The target was a bacterial putative pre-16S rRNA nuclease, or possibly one domain of it, and the binder was a 66-residue miniprotein.

Target sequence: MQILAFDFGTQYIGVAVGQTITKTSSPLIVINVAREGAEIWKTISNLIDEWKPDQLLVGKPLNMDGTTSDMMKKVDPFFQKLQKISNIPCELVDERLTSFEAKQLMQKDSKDDRIDDLAAKIFLDNWIEHYVNSN

Starting binder sequence: NIVEHDDGTVTVTFTRTARRADGTLARAEQAMRVRKGDIRDYYRAEMKFANAYARRVEAEDRRAAQ

The predicted pose of the binder on its target:
């Protein structure tokens, strides 16, 4: 099963691609939302056409205590539109633990200013591992 | 493993394994051309190979199950 994962943000969207059969994933692209505006949907449609995923994932930005963050109000419209334009199964994924892992990787490298597609890769890896263990 | 070219690209050989439905491991490799020093082009090529190989393995497993 081929997967695209999105780490949504108001400034940037991180995109990663994964494959459950080979248990591989990779950061793919960081979409600059501030620069592209509505054109992000052309970019996303092109990624879907190119990669032909079987499943889409969107990060669910919860506070560390599990409550809904203010960012979730902005993620919901993104998720709904993604479902409409893709006709592909979409899932919201809890990214609280994966955000912590991404931050630890940044501390090791210290020089990485753009990690949104790495963050998407990290929660995608966790999802693939869970999927493979359940199937 | 890496072959450089005059146009600023390199040829990289990717290798992947996949577990078949019968529990055996299948292996493939493919040479692909990527831009020298472009890590995202490298990742893109790697995932294109991984995904193509996975779809082939899935198709072969479906035929064997019929």
């Amino acid at each position: 099963m081929q997967i695209l994962a999105f780490d949504f943000g108001t400034q940037y969207i991180g995109v990663a691609v994964g494959q459950t059969i080979t248990k591989t994933s990779s950061p793919l692209i960081v979409i600059n939302v501030a620069r592209e505006g509505a054109e992000i949907w052309k970019t996303i449609s092109n990624l879907i056409d190119e990669w032909k995923p079987d499943q889409l994932l969107v990060g669910k930005p919860l506070n560390m205590d599990g409550t809904t963050s203010d960012m979730m109000k902005k993620v919901d419209p993104f998720f709904q539109k993604l479902q409409k334009i893709s006709n592909i199964p979409c899932e919201l994924v809890d990214e609280r633990l994966t955000s912590f892992e991404a931050k630890q990787l940044m501390q090791k490298d210290s020089k990485d200013d753009r990690i949104d597609d790495l963050a998407a890769k990290i929660f995608l890896d966790n999802w693939i591992e869970h999927y493979v263990n359940s199937n | 493993n890496i072959v450089e070219h005059d146009d600023g690209t390199v040829t990289v050989t990717f290798t992947r394994t996949a577990r078949r439905a019968d529990g055996t491991l299948a292996r493939a490799e493919q040479a692909m051309r990527v831009r020298k020093g472009d890590i995202r082009d490298y990742y893109r090529a790697e995932m294109k190979f991984a995904n193509a190989y996975a779809r082939r393995v899935e198709a072969e497993d479906r035929r064997a199950a019929q």

The site on the target comprised strand residues (Q2, V17 to Q19 and T24 to P27), loop residues (M1, I21, T22, K52 and D54) and helical residues (E50, W51 and R114). All structures and outcomes reported here were computed from a structural model and, although plausible, have not been confirmed by measurement. Each trial made one substitution in the best binder so far, termed the reference, and was compared with it.

## Trial 1: K48→N

With K48→N, in the binder's helix, predicted binding was weaker, and the starting design remained the reference. The substitution exchanged a long, positive side chain for a short, neutral amide. Neither design could be placed reliably on the target, so contacts could not explain the difference.

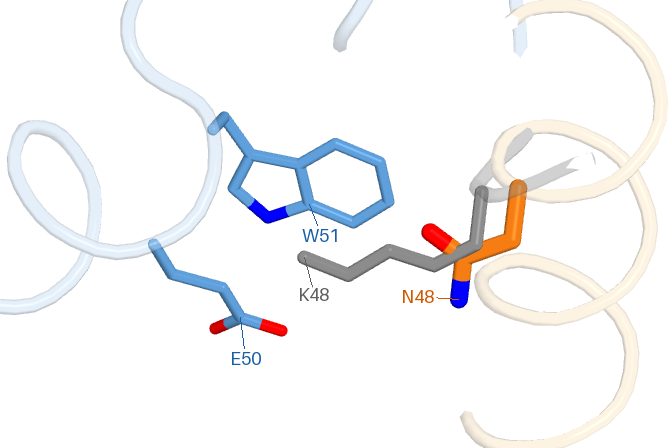
K48→N near target E50 and W51, with the old side chain in gray, the new one in orange and target residues in blue. Dashes in these pictures mark polar contacts in a single prediction; the text goes by what most predictions agree on, which may be fewer bonds.

## Trial 2: Y53→L

Predicted affinity increased greatly with the helix substitution Y53→L, which was carried forward. The binder now adopted a well-defined position, although L53 itself only grazed target T22. So slight a contact suggested that the benefit came mainly from removing an aromatic ring that fitted poorly beside this loop.

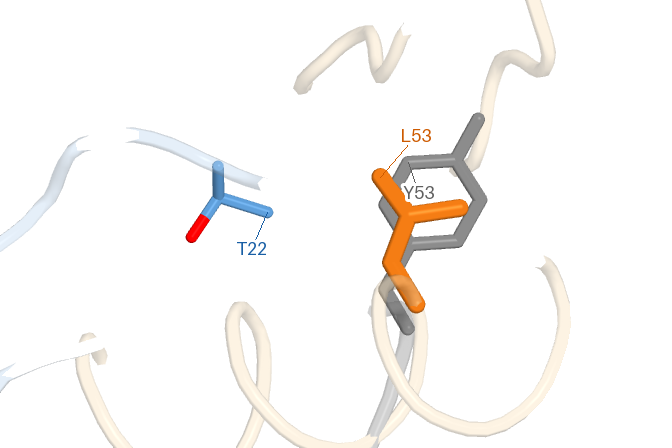
Y53→L beside target T22.

## Trial 3: R44→A

Computed binding went down sharply with R44→A, and arginine was retained. In the reference, this helix residue formed a salt bridge with target E50 and lay against target W51. Alanine had neither the charge nor the reach for these interactions, which probably explained why the variant had no reliable binding mode.

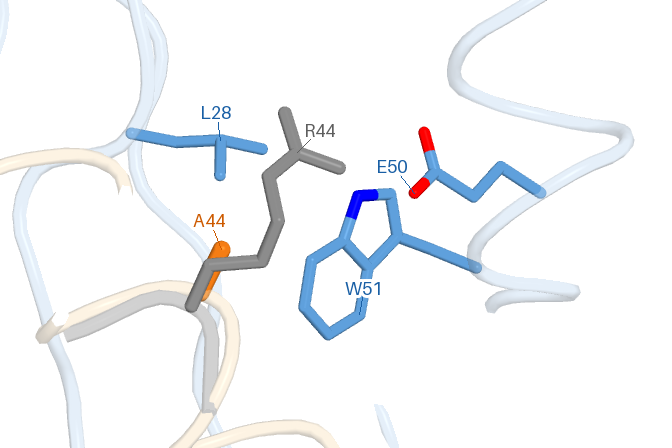
R44→A with target L28, E50 and W51.

## Trial 4: E58→K

The charge reversal E58→K, late in the helix, made predicted binding much weaker and was rejected. E58 had hydrogen-bonded to the backbone of target M1 and rested on target I21, while lying near the like charge of target D54. Lysine might have relieved that repulsion, but it cannot accept a hydrogen bond, and the binder's placement became uncertain.

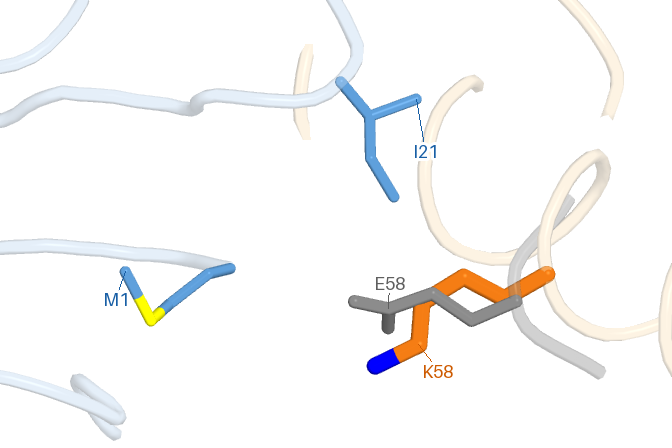
E58→K with target M1 and I21.

## Trial 5: Y43→R

Predicted binding was improved by Y43→R, and this variant became the reference. Tyrosine had packed from the helix against target S26 and P27, whereas arginine only brushed them. The contacts did not account for the gain, although a flexible, polar side chain may have suited a partly exposed position.

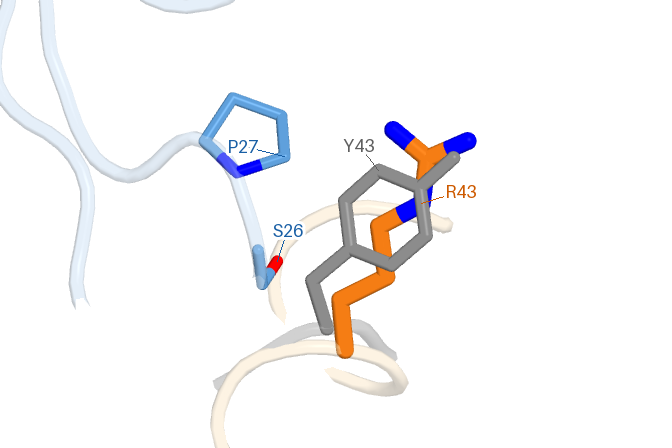
Y43→R beside target S26 and P27.

## Trial 6: R55→E

R55→E was far inferior by the score and was discarded. From the helix, R55 had made a salt bridge with target D54 and a hydrogen bond to the backbone of target K52. Glutamate, presumably repelled by that aspartate, held no lasting contact. Binder E58 also lost its bond to target M1, and new contacts with target Q2 and T24 did not compensate.

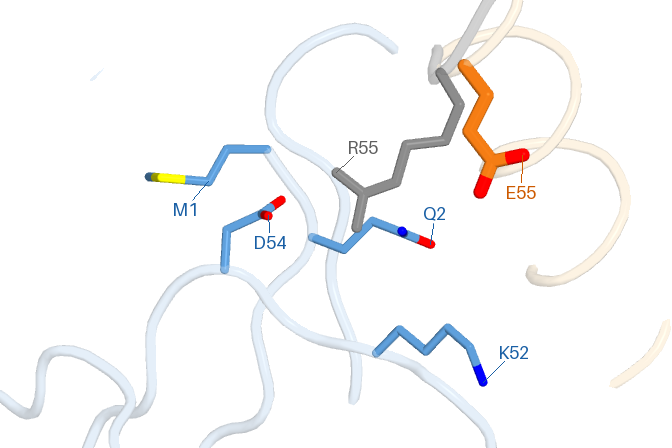
R55→E with target M1, Q2, K52 and D54.

## Trial 7: A50→L

A50→L left predicted binding essentially unchanged, so the reference kept alanine. The larger side chain extended this helix position's contact from target T22 to target T24 as well, but binder R16 lost its packing against target T22. The gain and the loss may have cancelled.

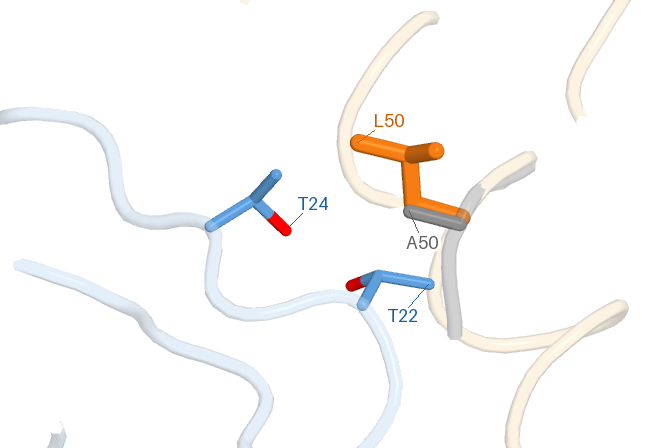
A50→L beside target T22 and T24.

## Trial 8: M47→H

Predicted affinity decreased steeply with M47→H, which was not kept. Methionine had reached from the helix into a patch formed by target V17, G18, T24, S25, S26 and W51. A flexible, nonpolar chain can mould itself to such a surface, whereas the rigid, more polar histidine ring probably could not, and no dependable complex was obtained.

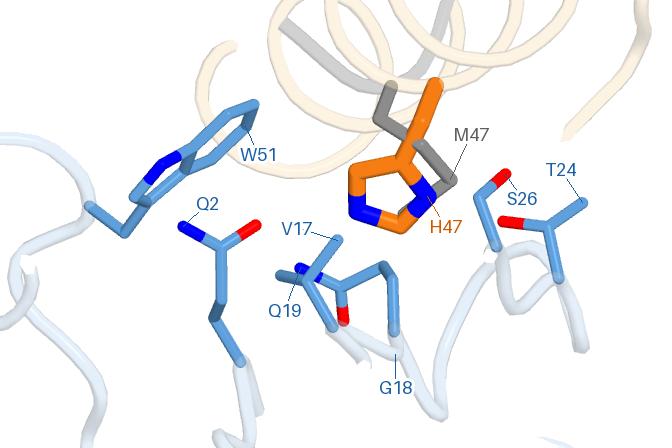
M47→H among target Q2, V17, G18, Q19, T24, S26 and W51.

## Trial 9: A54→K

With A54→K, predicted binding was greatly reduced, and the reference stood. The alanine methyl group had sat against target Q19 and I21, while the lysine variant had no settled position. The helix probably passed too close to the target here to accommodate a long, charged side chain.

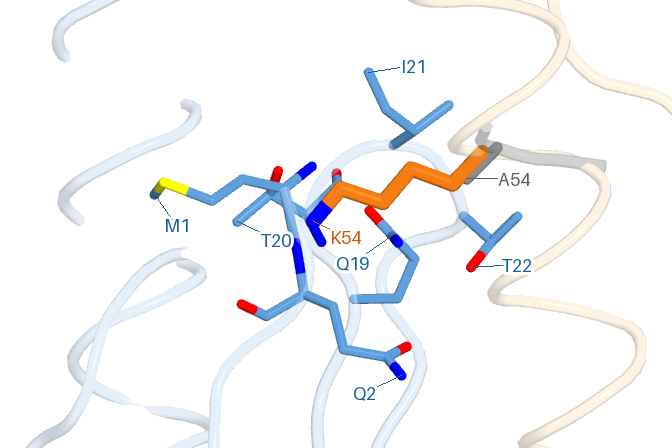
A54→K laid onto the earlier design's pose, with target M1, Q2 and Q19 to T22.

## Trial 10: A54→G

Computed binding went up with A54→G, which joined L53 and R43 in the reference. Glycine only lightly touched target Q19, I21 and T22. However, binder R16 and A50 gained packing against target T24, and binder N51 moved its hydrogen bond from target Q19 to Q2. Although glycine usually destabilises a helix, losing the methyl group may have let this one settle more favorably.

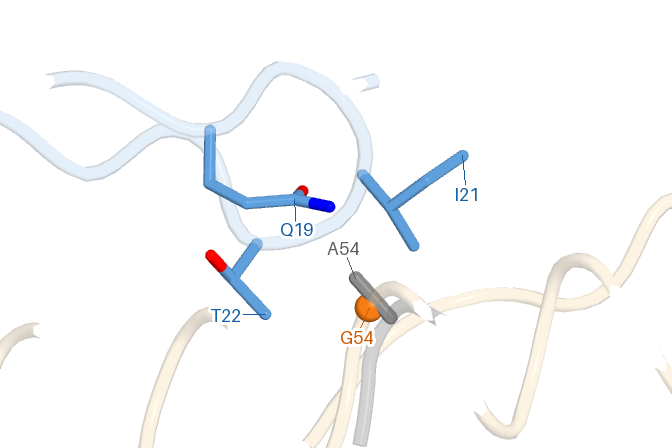
A54→G beside target Q19, I21 and T22.

## Trial 11: K48→P

Predicted binding was far weaker with K48→P, and lysine stayed. K48 had lain against target E50 and W51, engaging the former through a salt bridge and a hydrogen bond to its backbone. Proline kept only the tryptophan contact. Binder R44 traded its salt bridge for contacts with target L28, and binder R16 left target T22 and T24, changes consistent with a distorted helix.

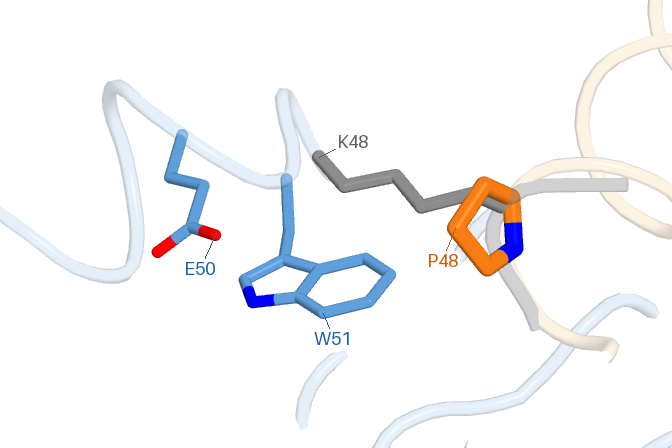
K48→P with target E50 and W51.

## Trial 12: E58→K

Tested again, now alongside R43 and G54, E58→K greatly decreased predicted affinity and was set aside. Lysine lost the hydrogen bond to target M1 and merely skimmed target I21 and D54. Binder R55 gained a bond to the backbone of target W51 but lost its salt bridge with target D54, so the added positive charge apparently cost an ion pair without supplying one.

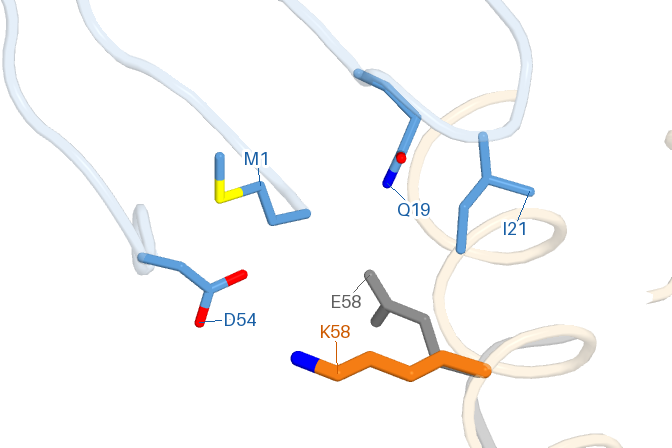
E58→K with target M1, Q19, I21 and D54.

## Trial 13: R55→E

In the G54 background, R55→E reduced predicted binding and was not adopted. Glutamate now touched and hydrogen-bonded to target Q2, but binder N51 lost its own bond to that residue. The exchange seemed insufficient to replace the arginine's interactions with target K52 and D54.

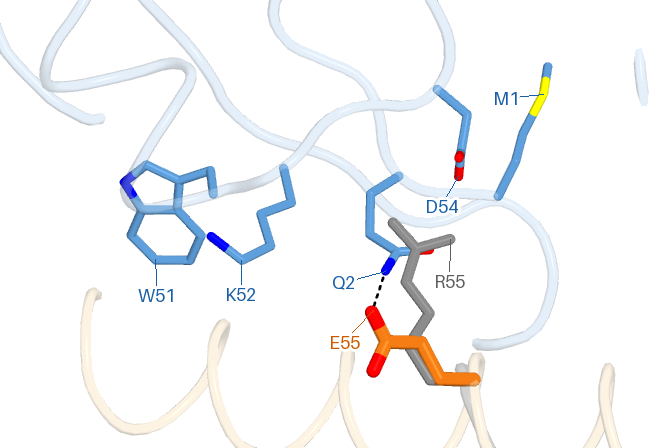
R55→E with target M1, Q2, W51, K52 and D54.

## Trial 14: R43→I

R43→I proved far inferior by the score, leaving arginine in place. In this reference, R43 rested on target P27, despite the nearby positive charge of target R114, whereas isoleucine made only marginal contact with target S26 and P27. A short, branched side chain may have lacked reach, but the contacts did not explain so large a loss.

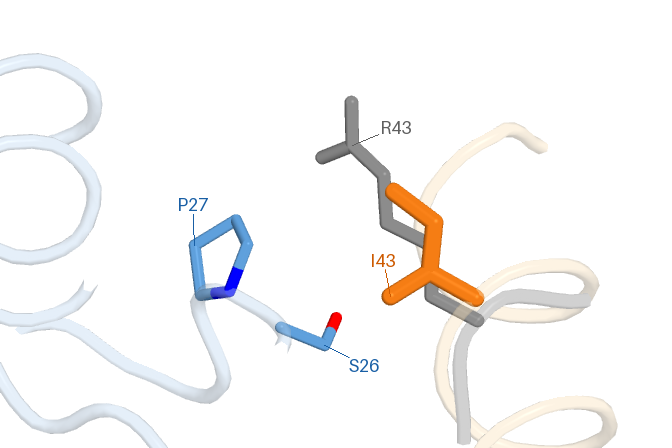
R43→I beside target S26 and P27.

## Trial 15: N51→P

Computed binding went down heavily with N51→P, which was rejected. Asparagine had hydrogen-bonded to target Q2 and packed against target Q2 and Q19. Proline removed the side-chain amide and probably kinked the helix in the middle of its binding face, and the variant could not be positioned with confidence.

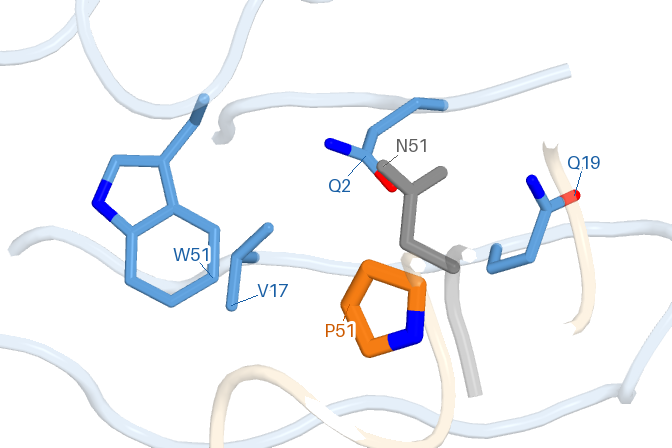
N51→P with target Q2, V17, Q19 and W51.

## Trial 16: A59→E

Predicted affinity was about the same after A59→E, and the reference did not change. Neither residue made a persistent contact with the target. This helix position probably faced solvent, where an added charge mattered little.

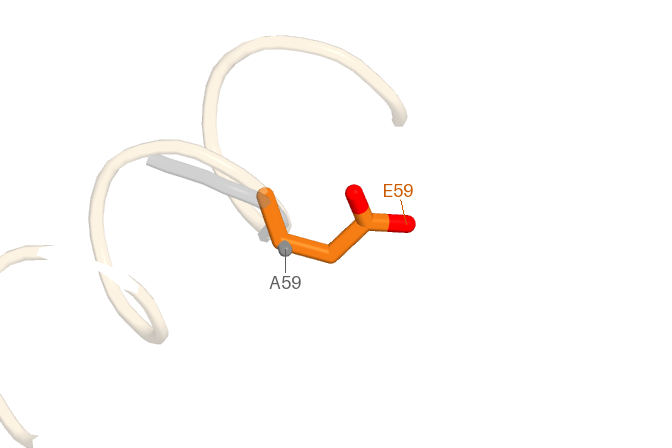
A59→E, with no target residue close enough to be drawn.

## Trial 17: R16→T

R16→T, in the binder's second strand, made predicted binding much weaker and was dropped. Arginine had spanned target T22 and T24, while threonine reached only the former. Binder A18 gained contact with target T22, but binder R40 came near the like charge of target R114. Both the lost reach and this repulsion may have contributed.

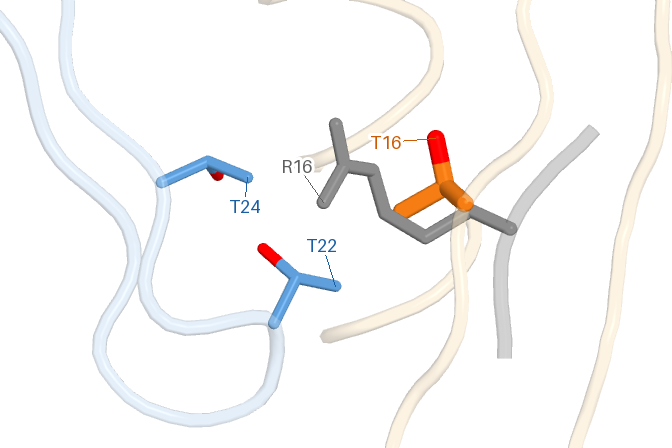
R16→T beside target T22 and T24.

## Trial 18: L53→Y

The reversion L53→Y sharply decreased predicted affinity, so leucine was retained. Both residues lay against target T22. With tyrosine, binder R16 and the backbone of binder A50 gained hydrogen bonds to target T24 and T22, respectively. However, R16 no longer packed against target T24, and binder N51 lost its bond to target Q2. The larger ring seemed to shift the interface into a poorer fit.

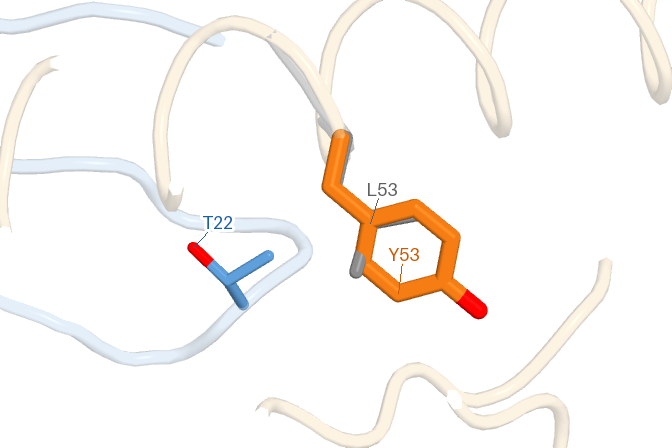
L53→Y beside target T22.

## Trial 19: K48→T

Predicted binding was practically unchanged by K48→T, which was not carried forward. Threonine gave up all contact with target E50 and only grazed target W51, and binder N51 lost its bond to target Q2. These interactions therefore appeared dispensable here, suggesting that the penalty for proline at position 48 arose chiefly from the backbone.

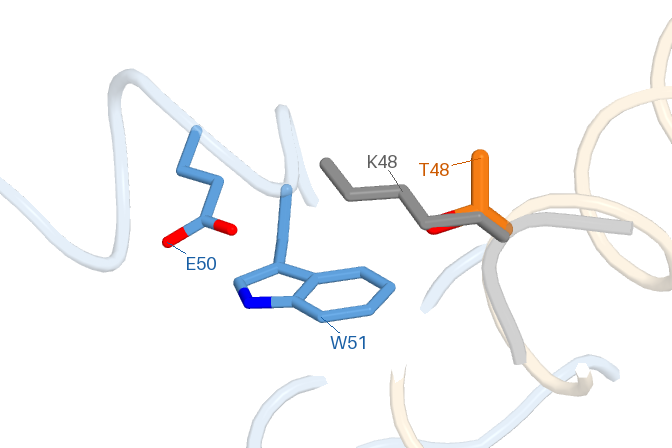
K48→T with target E50 and W51.

## The final design and the target's preferences

The best design was that of trial 10, which carried Y43→R/Y53→L/A54→G. Its predicted binding was far stronger than that of the starting design, and its interface was modelled with confidence.

Final binder sequence: NIVEHDDGTVTVTFTRTARRADGTLARAEQAMRVRKGDIRDYRRAEMKFANALGRRVEAEDRRAAQ

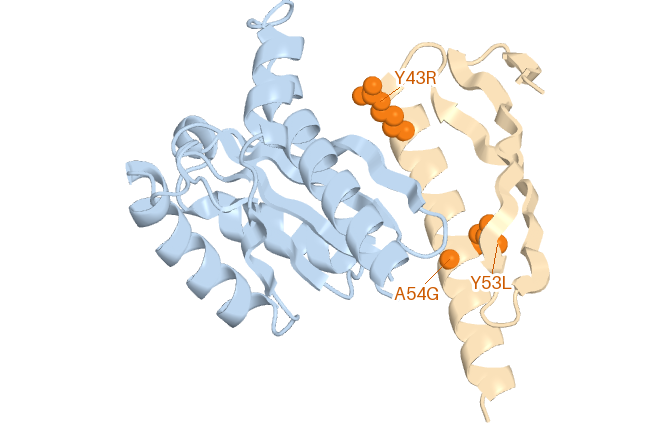
The whole final complex, with the target in pale blue, the binder in pale orange and side chains that differ from the start as orange spheres.

The predictions favored an unbroken helix laid against the target's strands, with a flexible, nonpolar side chain, binder M47, in the patch around target V17 and W51. Charged binder residues flanked it: R44 paired with target E50, R55 paired with target D54, and E58 bonded to the backbone of target M1. Binder N51 offered an amide to target Q2 and Q19, and the long R16 reached target T22 and T24 from a strand. Beside the target loop bearing I21 and T22, less bulk was preferred, with leucine over tyrosine at binder position 53 and glycine over alanine or lysine at 54. Arginine was the best residue tried at binder position 43, for unclear reasons.

Threonine at binder position 48, leucine at 50 and glutamate at 59 were tolerated without benefit. The predictions disfavored proline within the binding helix, charge reversal at 55 or 58, histidine at 47, and shortening of the arginines at 16, 43 and 44.